# Shaping an antibody Fv against a Methanoculleus protein

The target is a plasmid stabilization system protein from Methanoculleus: MYALIYSPGAQKDVAGLPRDMAVRIHTSLKKIKADLYNHVRKLEGSFAVPLYSYRIGQYRCILTIEDNKLVIFVVEIGYKNISRKY

The starting Fv, numbered sequentially along each chain, with H: and L: marking heavy and light residues and target residues left unprefixed: VH: EVQLQQSGTVLARPGASVKMSCKASGYTFTNLFMHWVKQRPGQGLEWIGTIFPNDASISYNQKFKGKAKLTAVTSASTAYMEVSSLTNEDSAVYYCTRWQRGKNEQVEYWGQGTSVTVSS VL: DVLMTQTPLSLPVSLGDQASISCRSSQSLDEFISLVFREWYLQKPGQSPKLLIYKIPNGISGVPDRFSGSGSGTDFTLKISRVEAEDLGVYYCFQYLDGNTFGGGTKLEIK

In silico complex, binder last:
């Protein structure tokens, strides 16, 4: 139902990951599409659009979700400490 | 130094099963996926499946579901593959491999291979 | 299912030649991250396969500069600008974005 789209920055992040972890993250994001809001945590803060965090092991994916377009937009992927930015 | 030491050559009869091992050393076994690859004599490489020893999650090539069974014993840093209902088509070299690549680790490791021969 | 069709099956060369090996997927890999999930392997006689790779755009250290990879959509290429004796063997393309698939192999050999 939701389309999964990676930002240019997130694509670069994936390219820097170990290949099996890159696959695991991508596969995991595809799986949560069916039950999205039960798997993500909304980030607190004054953002132009709502941001969400999704945890996969020691990694975090920062997402925006466009419900009217049925799009999950992956903003950034990083090691667990990227949460401090948000 | 990372090493993947595989179990020795197997001679088996049709219909039997074989369980082969891949003992890992030189890294934290639970942190990385272990993959298995088949190569028949004079033929190409075929991916069988992978196991993540941390949580025992497994993914199989559809062709090998029911044929191959992957397991791991974390206390022994050893991955196992069992191939069942053997036929001549299962005669091959089977490799375990650690496909870990990232910015700070550029080396991928393969075991030496386990040769399985199925003869009537 | 995603199939990887590799051509040619055999590529006879003289040392110093340019070599080009092609791989085609049965479906477009036109996702934003398809380029990070493609690799090339070299298997020399009597040895385990060795990851030769490419993570485009970031080249992997330890692979000589004479190797270059490219690709988009369904078509992917490995080029060797000047073949050396150590480059001989069987080359396999590999993708792991949509399933995990090796190509059928290309034997690079002296003519």
């Amino acid at each position: 139902m939701y389309a999964l789209i990676y930002s240019p920055g997130a694509q670069k992040d994936v390219a820097g990951l170990p290949r099996d972890m890159a696959v695991r993250i991508h596969t995991s994001l595809k799986k949560i599409k069916a039950d999205l809001y039960n798997h993500v945590r909304k980030l607190e803060g004054s953002f132009a659009v709502p941001l969400y965090s999704y945890r996969i092991g020691q990694y975090r994916c920062i997402l925006t979700i466009e419900d009217n377009k049925l799009v999950i937009f992956v903003v950034e992927i990083g090691y667990k400490n990227i949460s401090r930015k948000y | 130094e990372v090493q993947l030491q595989q179990s020795g050559t197997v001679l088996a009869r049709p219909g039997a099963s074989v369980k082969m091992s891949c003992k890992a050393s030189g890294y934290t076994f639970t942190n990385l996926f272990m993959h298995w690859v088949k190569q028949r004599p004079g033929q190409g490489l075929e991916w069988i499946g992978t196991i993540f020893p941390n949580d025992a999650s497994i993914s199989y090539n559809q062709k090998f579901k029911g044929k191959a069974k992957l397991t791991a014993v974390t206390s022994a840093s050893t991955a196992y593959m069992e191939v069942s209902s053997l036929t001549n088509e299962d005669s091959a070299v089977y490799y375990c491999t650690r496909w870990q690549r990232g910015k700070n680790e550029q080396v991928e490791y393969w075991g030496q291979g386990t040769s399985v021969t199925v003869s009537s | 299912d995603v199939l990887m069709t590799q051509t040619p099956l055999s590529l006879p060369v003289s040392l110093g030649d340019q070599a080009s090996i092609s791989c085609r997927s049965s479906q477009s890999l036109d996702e934003f991250i398809s380029l990070v999930f493609r690799e090339w392997y070299l298997q020399k006689p009597g040895q385990s396969p060795k990851l030769l790779i490419y993570k485009i755009p970031n080249g992997i250290s330890g692979v000589p500069d004479r190797f270059s990879g490219s690709g988009s959509g369904t078509d992917f290429t490995l080029k060797i600008s000047r073949v050396e004796a150590e480059d001989l063997g069987v080359y396999y393309c590999f993708q792991y974005l949509d399933g995990n698939t090796f190509g059928g192999g290309t034997k690079l050999e002296i003519k």

All structures and outcomes here come from computation, not from experiment.

## Around the target's Arg19 and Arg24

Do H:Phe52Ile and L:Tyr96Phe make the starting design stick better?

Result: No, predicted binding is worse. H:Phe52 only grazes Arg24, while L:Tyr96 rests against Arg19 and Val23. The edits remove a ring and a hydroxyl, respectively, but the candidate has no reliable pose to show which loss matters.

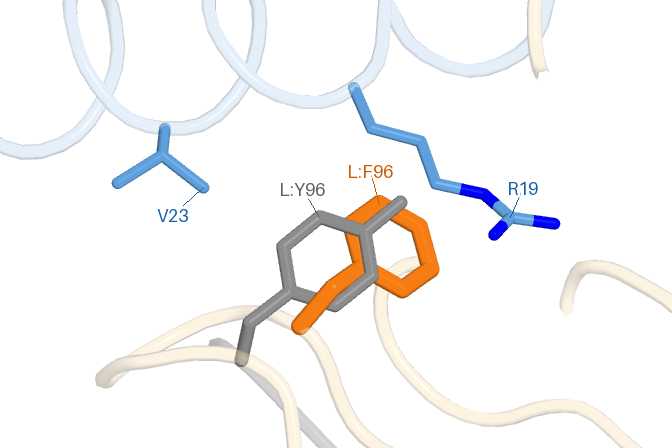
L:Tyr96Phe, with the old side chain gray, the new one orange, and the target's Arg19 and Val23 blue. Throughout, dashed lines are the polar contacts of just the one model drawn; the text follows the consensus of the predictions, so the two can differ.

Would H:Glu108Arg with L:Glu39Gln give the target a stronger partner?

Result: No, a weaker one is predicted. Both glutamates form salt bridges with Arg19. No dependable pose emerges, but reversing one charge and neutralizing the other probably makes this pocket inhospitable to arginine.

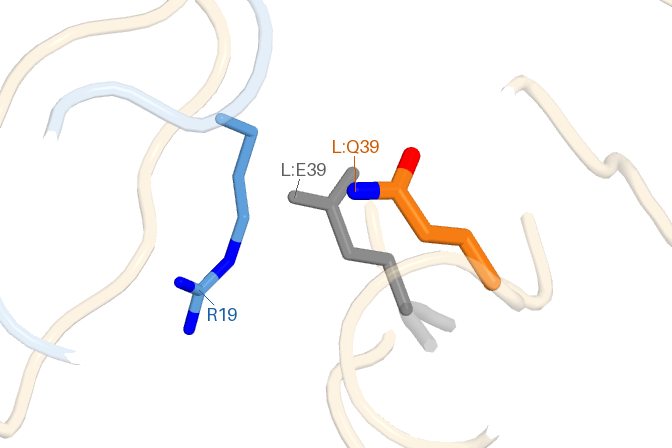
L:Glu39Gln beside the target's Arg19.

What do H:Gln100Thr and L:Tyr96Trp do to the interaction?

Result: They are expected to loosen it. H:Gln100 merely brushes Pro18. Tryptophan may be too bulky for tyrosine's place against Arg19 and Val23, though the new arrangement is uncertain.

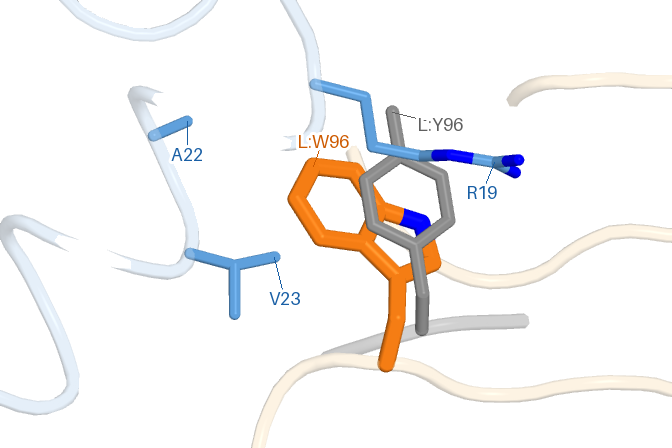
L:Tyr96Trp with the target's Arg19, Ala22 and Val23.

Does the binder hold on better with H:Asp55Ser, H:Gln100Ser and L:Leu97Ser?

Result: No, modelled binding worsens, and the start remains the current lead. Serine cannot reproduce the salt bridge from H:Asp55 to Arg24, and offers His26 less surface than L:Leu97. With the faint H:Gln100 contact also at stake and no trustworthy pose, the cause stays open.

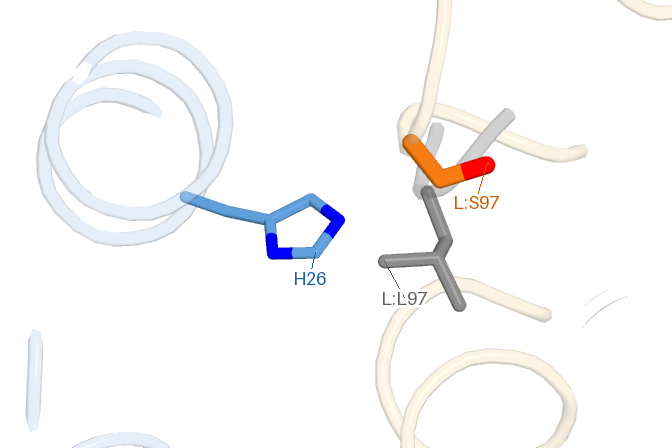
L:Leu97Ser next to the target's His26.

## CDR-H3 and the light-chain loops

Do H:Trp99Ile and L:Asp30Pro make a stronger partner than the current lead?

Result: Yes, a stronger one is predicted, and both edits carry forward. Isoleucine lies against Arg19 as tryptophan does, and neither L:Asp30 nor L:Pro30 keeps a steady target contact. Elsewhere, H:Phe33 gains Met21, L:Phe37 gains His26, L:Phe32 trades Ile5 for Val14, and L:Ile33 loses Val14. Proline may favor a useful loop shape, but its effect is not isolated.

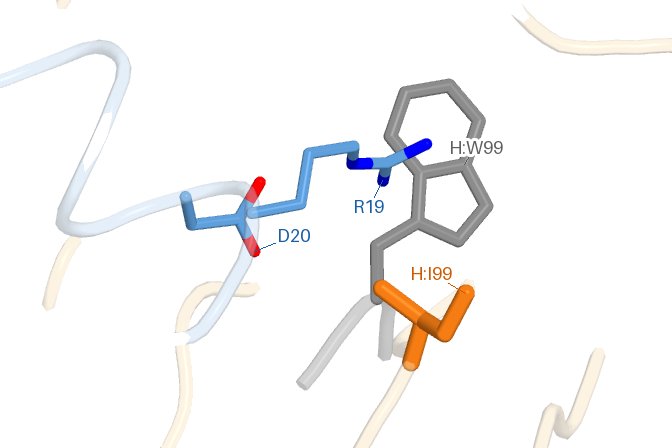
H:Trp99Ile near the target's Arg19 and Asp20.

How does the interaction respond to H:Asp55Asn and L:Tyr96Ala?

Result: It loosens greatly in the prediction. Asparagine lacks the charge that pairs with Arg24, and alanine lacks the ring that covers Arg19 and Val23. Either loss could matter, and the candidate cannot be placed with confidence.

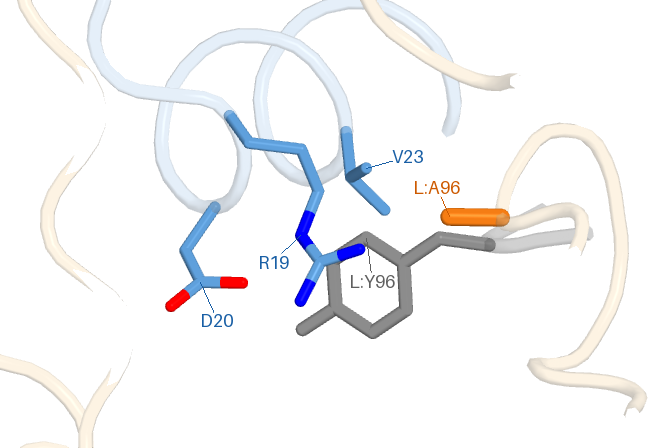
L:Tyr96Ala with the target's Arg19, Asp20 and Val23.

Do L:Ile33Leu and L:Leu97Ser help the binder stick?

Result: Yes, predicted binding improves, making this the current lead. Both old side chains touch His26. In the shifted pose, L:Leu33 meets Gln11 and Val14, L:Ser97 has no steady partner, and L:Phe32 leaves Gln11 and takes up His26. H:Leu32 reaches Pro18 and H:Asn54 reaches Gln58, while some packing on Asp20 and Ala22 disappears. The benefit may come from this overall reseating.

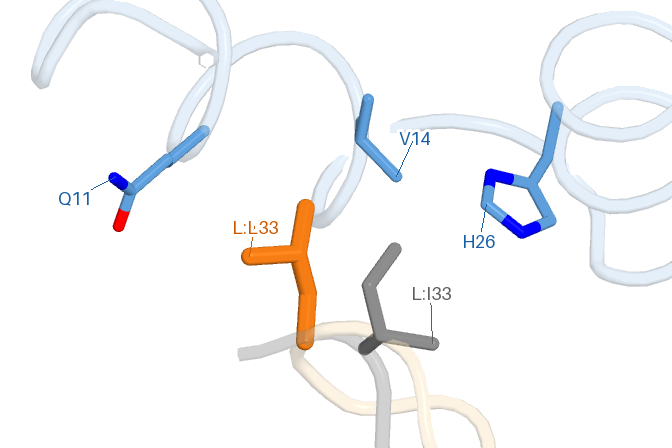
L:Ile33Leu among the target's Gln11, Val14 and His26.

Would L:Phe32Gln and L:Tyr96Glu offer the target a stronger partner?

Result: No, a far weaker one is predicted. L:Phe32 covers Tyr6, Val14 and His26, whereas glutamine just skims Gln11 as the pose moves. L:Glu96 keeps Val23 and forms a salt bridge with Arg19, but sits near the negative Asp20. Lost aromatic packing and repulsion plausibly outweigh the new bridge.

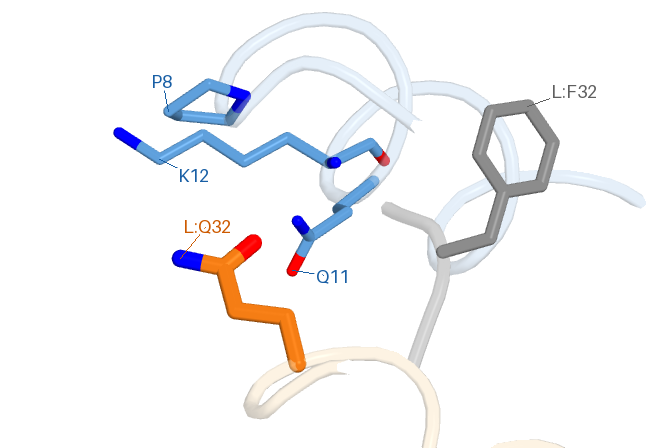
L:Phe32Gln near the target's Pro8, Gln11 and Lys12, with the old binder laid onto the new pose.

What happens to the interaction with H:Ile99Glu, H:Arg101Phe and L:Leu35Tyr?

Result: It is computed to loosen sharply. In the current lead, both heavy-chain residues press on Arg19, and L:Leu35 sits against Ala22 and Val23. Burying another acid or adding bulky rings could disrupt that fit, but no credible pose confirms this.

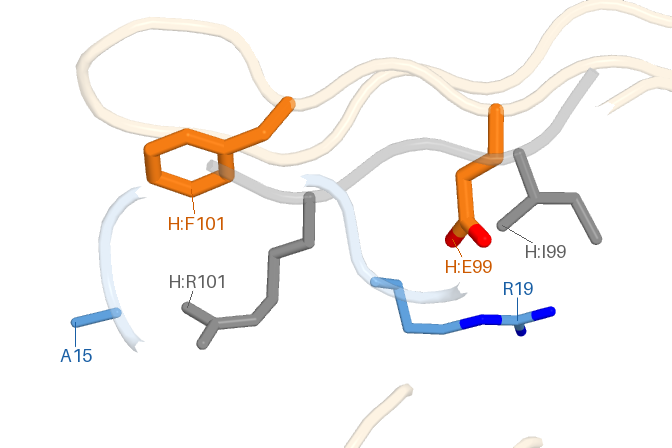
H:Arg101Phe and H:Ile99Glu near the target's Ala15 and Arg19, with the candidate laid onto the earlier design's pose.

## CDR-H2 and the target's Asp20 to Arg24

Do H:His35Glu, H:Phe52Tyr and H:Asn54Ser improve the binder's grip?

Result: No, predicted binding is much worse. H:His35 hydrogen-bonds to Asp20, H:Phe52 leans on Met21, and H:Asn54 touches Gln58. The new contacts are unresolved, though a glutamate facing Asp20 would probably be repelled.

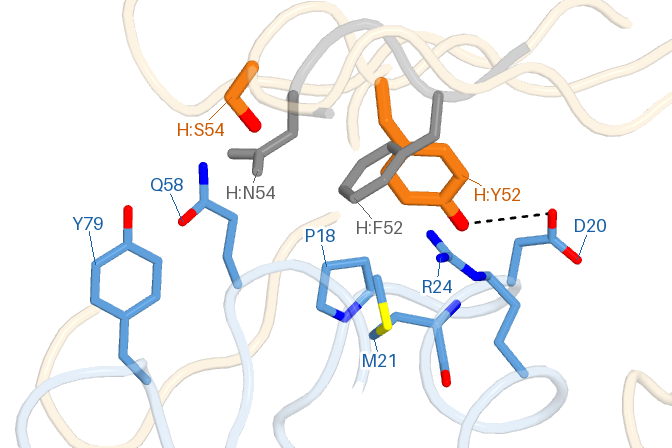
H:Phe52Tyr and H:Asn54Ser with the target's Pro18, Asp20, Met21, Arg24, Gln58 and Tyr79.

Does H:Ser57Tyr make a stronger partner than the current lead?

Result: Yes, a stronger one is expected, and the edit is kept. Serine scarcely reaches Arg24, whereas tyrosine lies against it, and a ring likely suits arginine's broad, flat end. The pose adjusts, bringing H:Phe33 onto Arg24, H:His35 against Asp20 and L:Phe32 from His26 back to Gln11, while heavy-chain packing on Pro18 and Gln58 lapses. Here the credit belongs to a single edit.

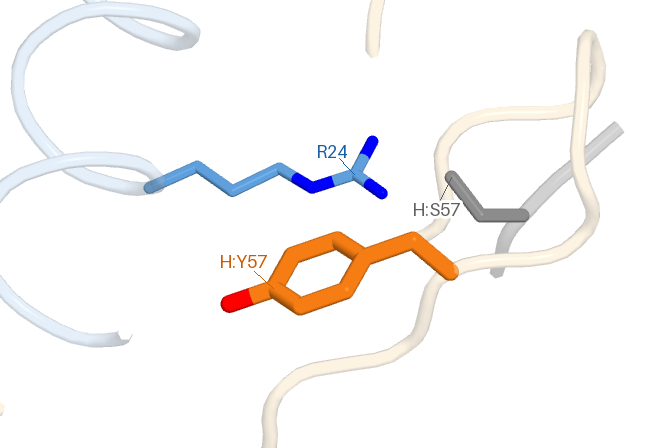
H:Ser57Tyr beside the target's Arg24.

## Along the target from Ala15 to Lys30

What do H:Gly102Val, L:Val36Leu and L:Tyr96Phe do to the interaction?

Result: They are predicted to tighten it, and all three join the current lead. The longer L:Leu36 reaches Ala15, where valine has no steady contact. L:Phe96 gives up a hydrogen bond to Arg19 but still covers Arg19 and Val23, suggesting that the ring matters more than the hydroxyl. Neither H:Gly102 nor H:Val102 engages the target consistently.

Nearby, L:Lys55 gains packing on Arg19 and a hydrogen bond to the Leu17 backbone, while H:Ile99 and L:Tyr54 leave Arg19. L:Tyr96Phe is tolerated here, so its earlier setback may reflect H:Phe52Ile or the different surroundings.

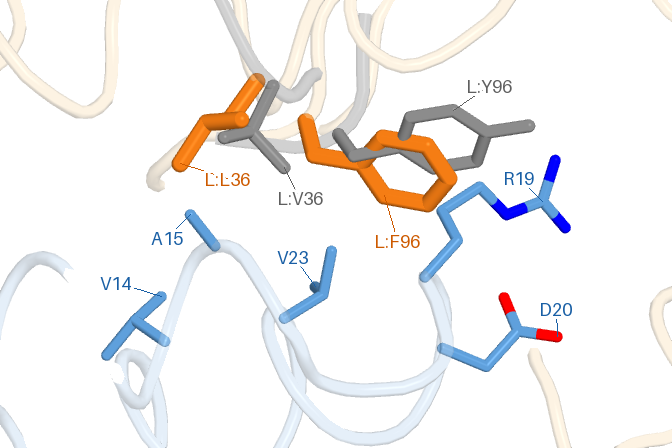
L:Tyr96Phe and L:Val36Leu with the target's Val14, Ala15, Arg19, Asp20 and Val23.

Does the binder stick better with H:Phe52Asn, H:Tyr57Asp and L:Leu36Ile?

Result: No, modelled binding is far worse. H:Asp57 keeps contact with Arg24 and adds a salt bridge, and L:Ile36 touches Val14 as well as Ala15. However, H:Asn52 abandons Met21, and L:Lys55 loses Leu17 and Arg19. The additions apparently cannot repay these losses, which include two aromatic rings.

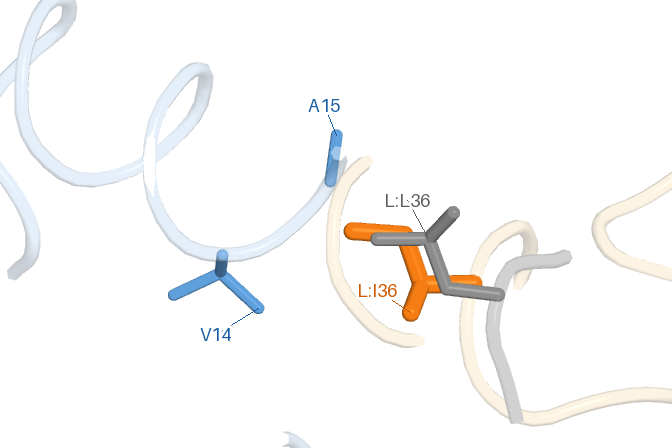
L:Leu36Ile next to the target's Val14 and Ala15.

Would H:Asp55Glu and L:Phe37Ala give the target a stronger partner?

Result: No, a much weaker one is predicted. H:Glu55 preserves the Arg24 salt bridge, meets Gly57 and hydrogen-bonds to the Gln58 backbone. L:Ala37, though, loses all of phenylalanine's packing on Ala22, Val23 and His26. Uncovering that patch is the likelier cause.

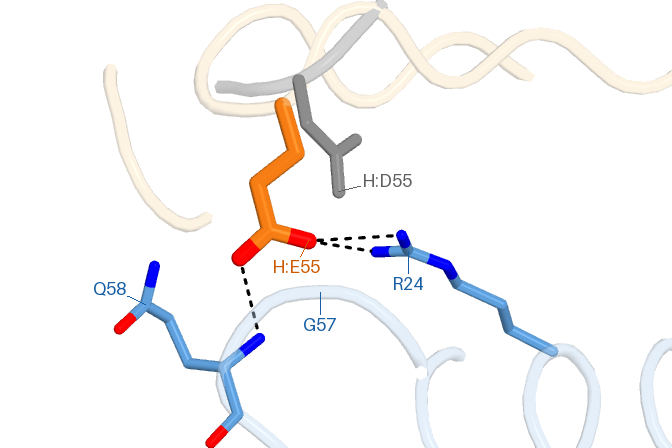
H:Asp55Glu with the target's Arg24, Gly57 and Gln58.

How do H:Tyr57Leu and L:Asp98Ser affect the interaction?

Result: They are expected to loosen it greatly. Leucine hardly reaches Arg24, where tyrosine makes steady contact, and serine reduces the Lys30 salt bridge to a passing touch. L:Lys55 again loses Leu17 and Arg19. Both edits may contribute.

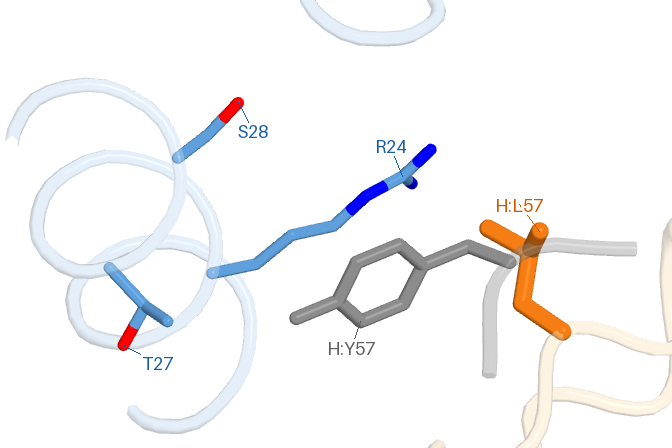
H:Tyr57Leu near the target's Arg24, Thr27 and Ser28.

## The whole interface

The best design carries H:Ser57Tyr, H:Trp99Ile, H:Gly102Val, L:Asp30Pro, L:Ile33Leu, L:Val36Leu, L:Tyr96Phe and L:Leu97Ser. It is predicted to bind far better than the start, through a confidently modelled interface.

Its sequence: VH: EVQLQQSGTVLARPGASVKMSCKASGYTFTNLFMHWVKQRPGQGLEWIGTIFPNDAYISYNQKFKGKAKLTAVTSASTAYMEVSSLTNEDSAVYYCTRIQRVKNEQVEYWGQGTSVTVSS VL: DVLMTQTPLSLPVSLGDQASISCRSSQSLPEFLSLLFREWYLQKPGQSPKLLIYKIPNGISGVPDRFSGSGSGTDFTLKISRVEAEDLGVYYCFQFSDGNTFGGGTKLEIK

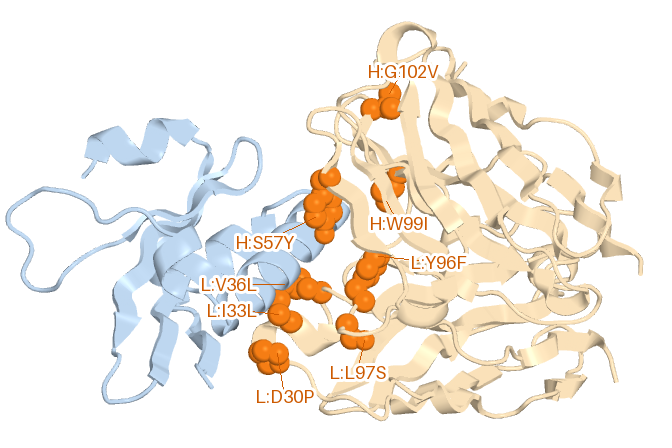
The final complex, with the target pale blue, the binder pale orange, and side chains that differ from the start as orange spheres.

What does this target want from a binder? The predictions favor nonpolar cover along its helices: L:Phe32 on Tyr6, Gln11 and Val14, L:Leu36 on Ala15, L:Leu33 on His26, L:Phe37 across Ala22, Val23 and His26, and L:Phe96 on Arg19 and Val23. They also favor rings at H:Phe33 and H:Phe52 around Met21, and at H:Tyr57 against Arg24, the only choice tested alone.

Around that core, the favored design gives target charges a partner: L:Glu39 for Arg19, H:Asp55 for Arg24, L:Asp98 for Lys30, and a hydrogen bond from H:His35 for Asp20. L:Lys55 donates hydrogen bonds to the Ala15 and Leu17 backbone.

Judging from combined edits, the predictions argue against stripping the acids around Arg19, placing an acid near Asp20, or trading interface rings for small or polar side chains, even when a new salt bridge appears.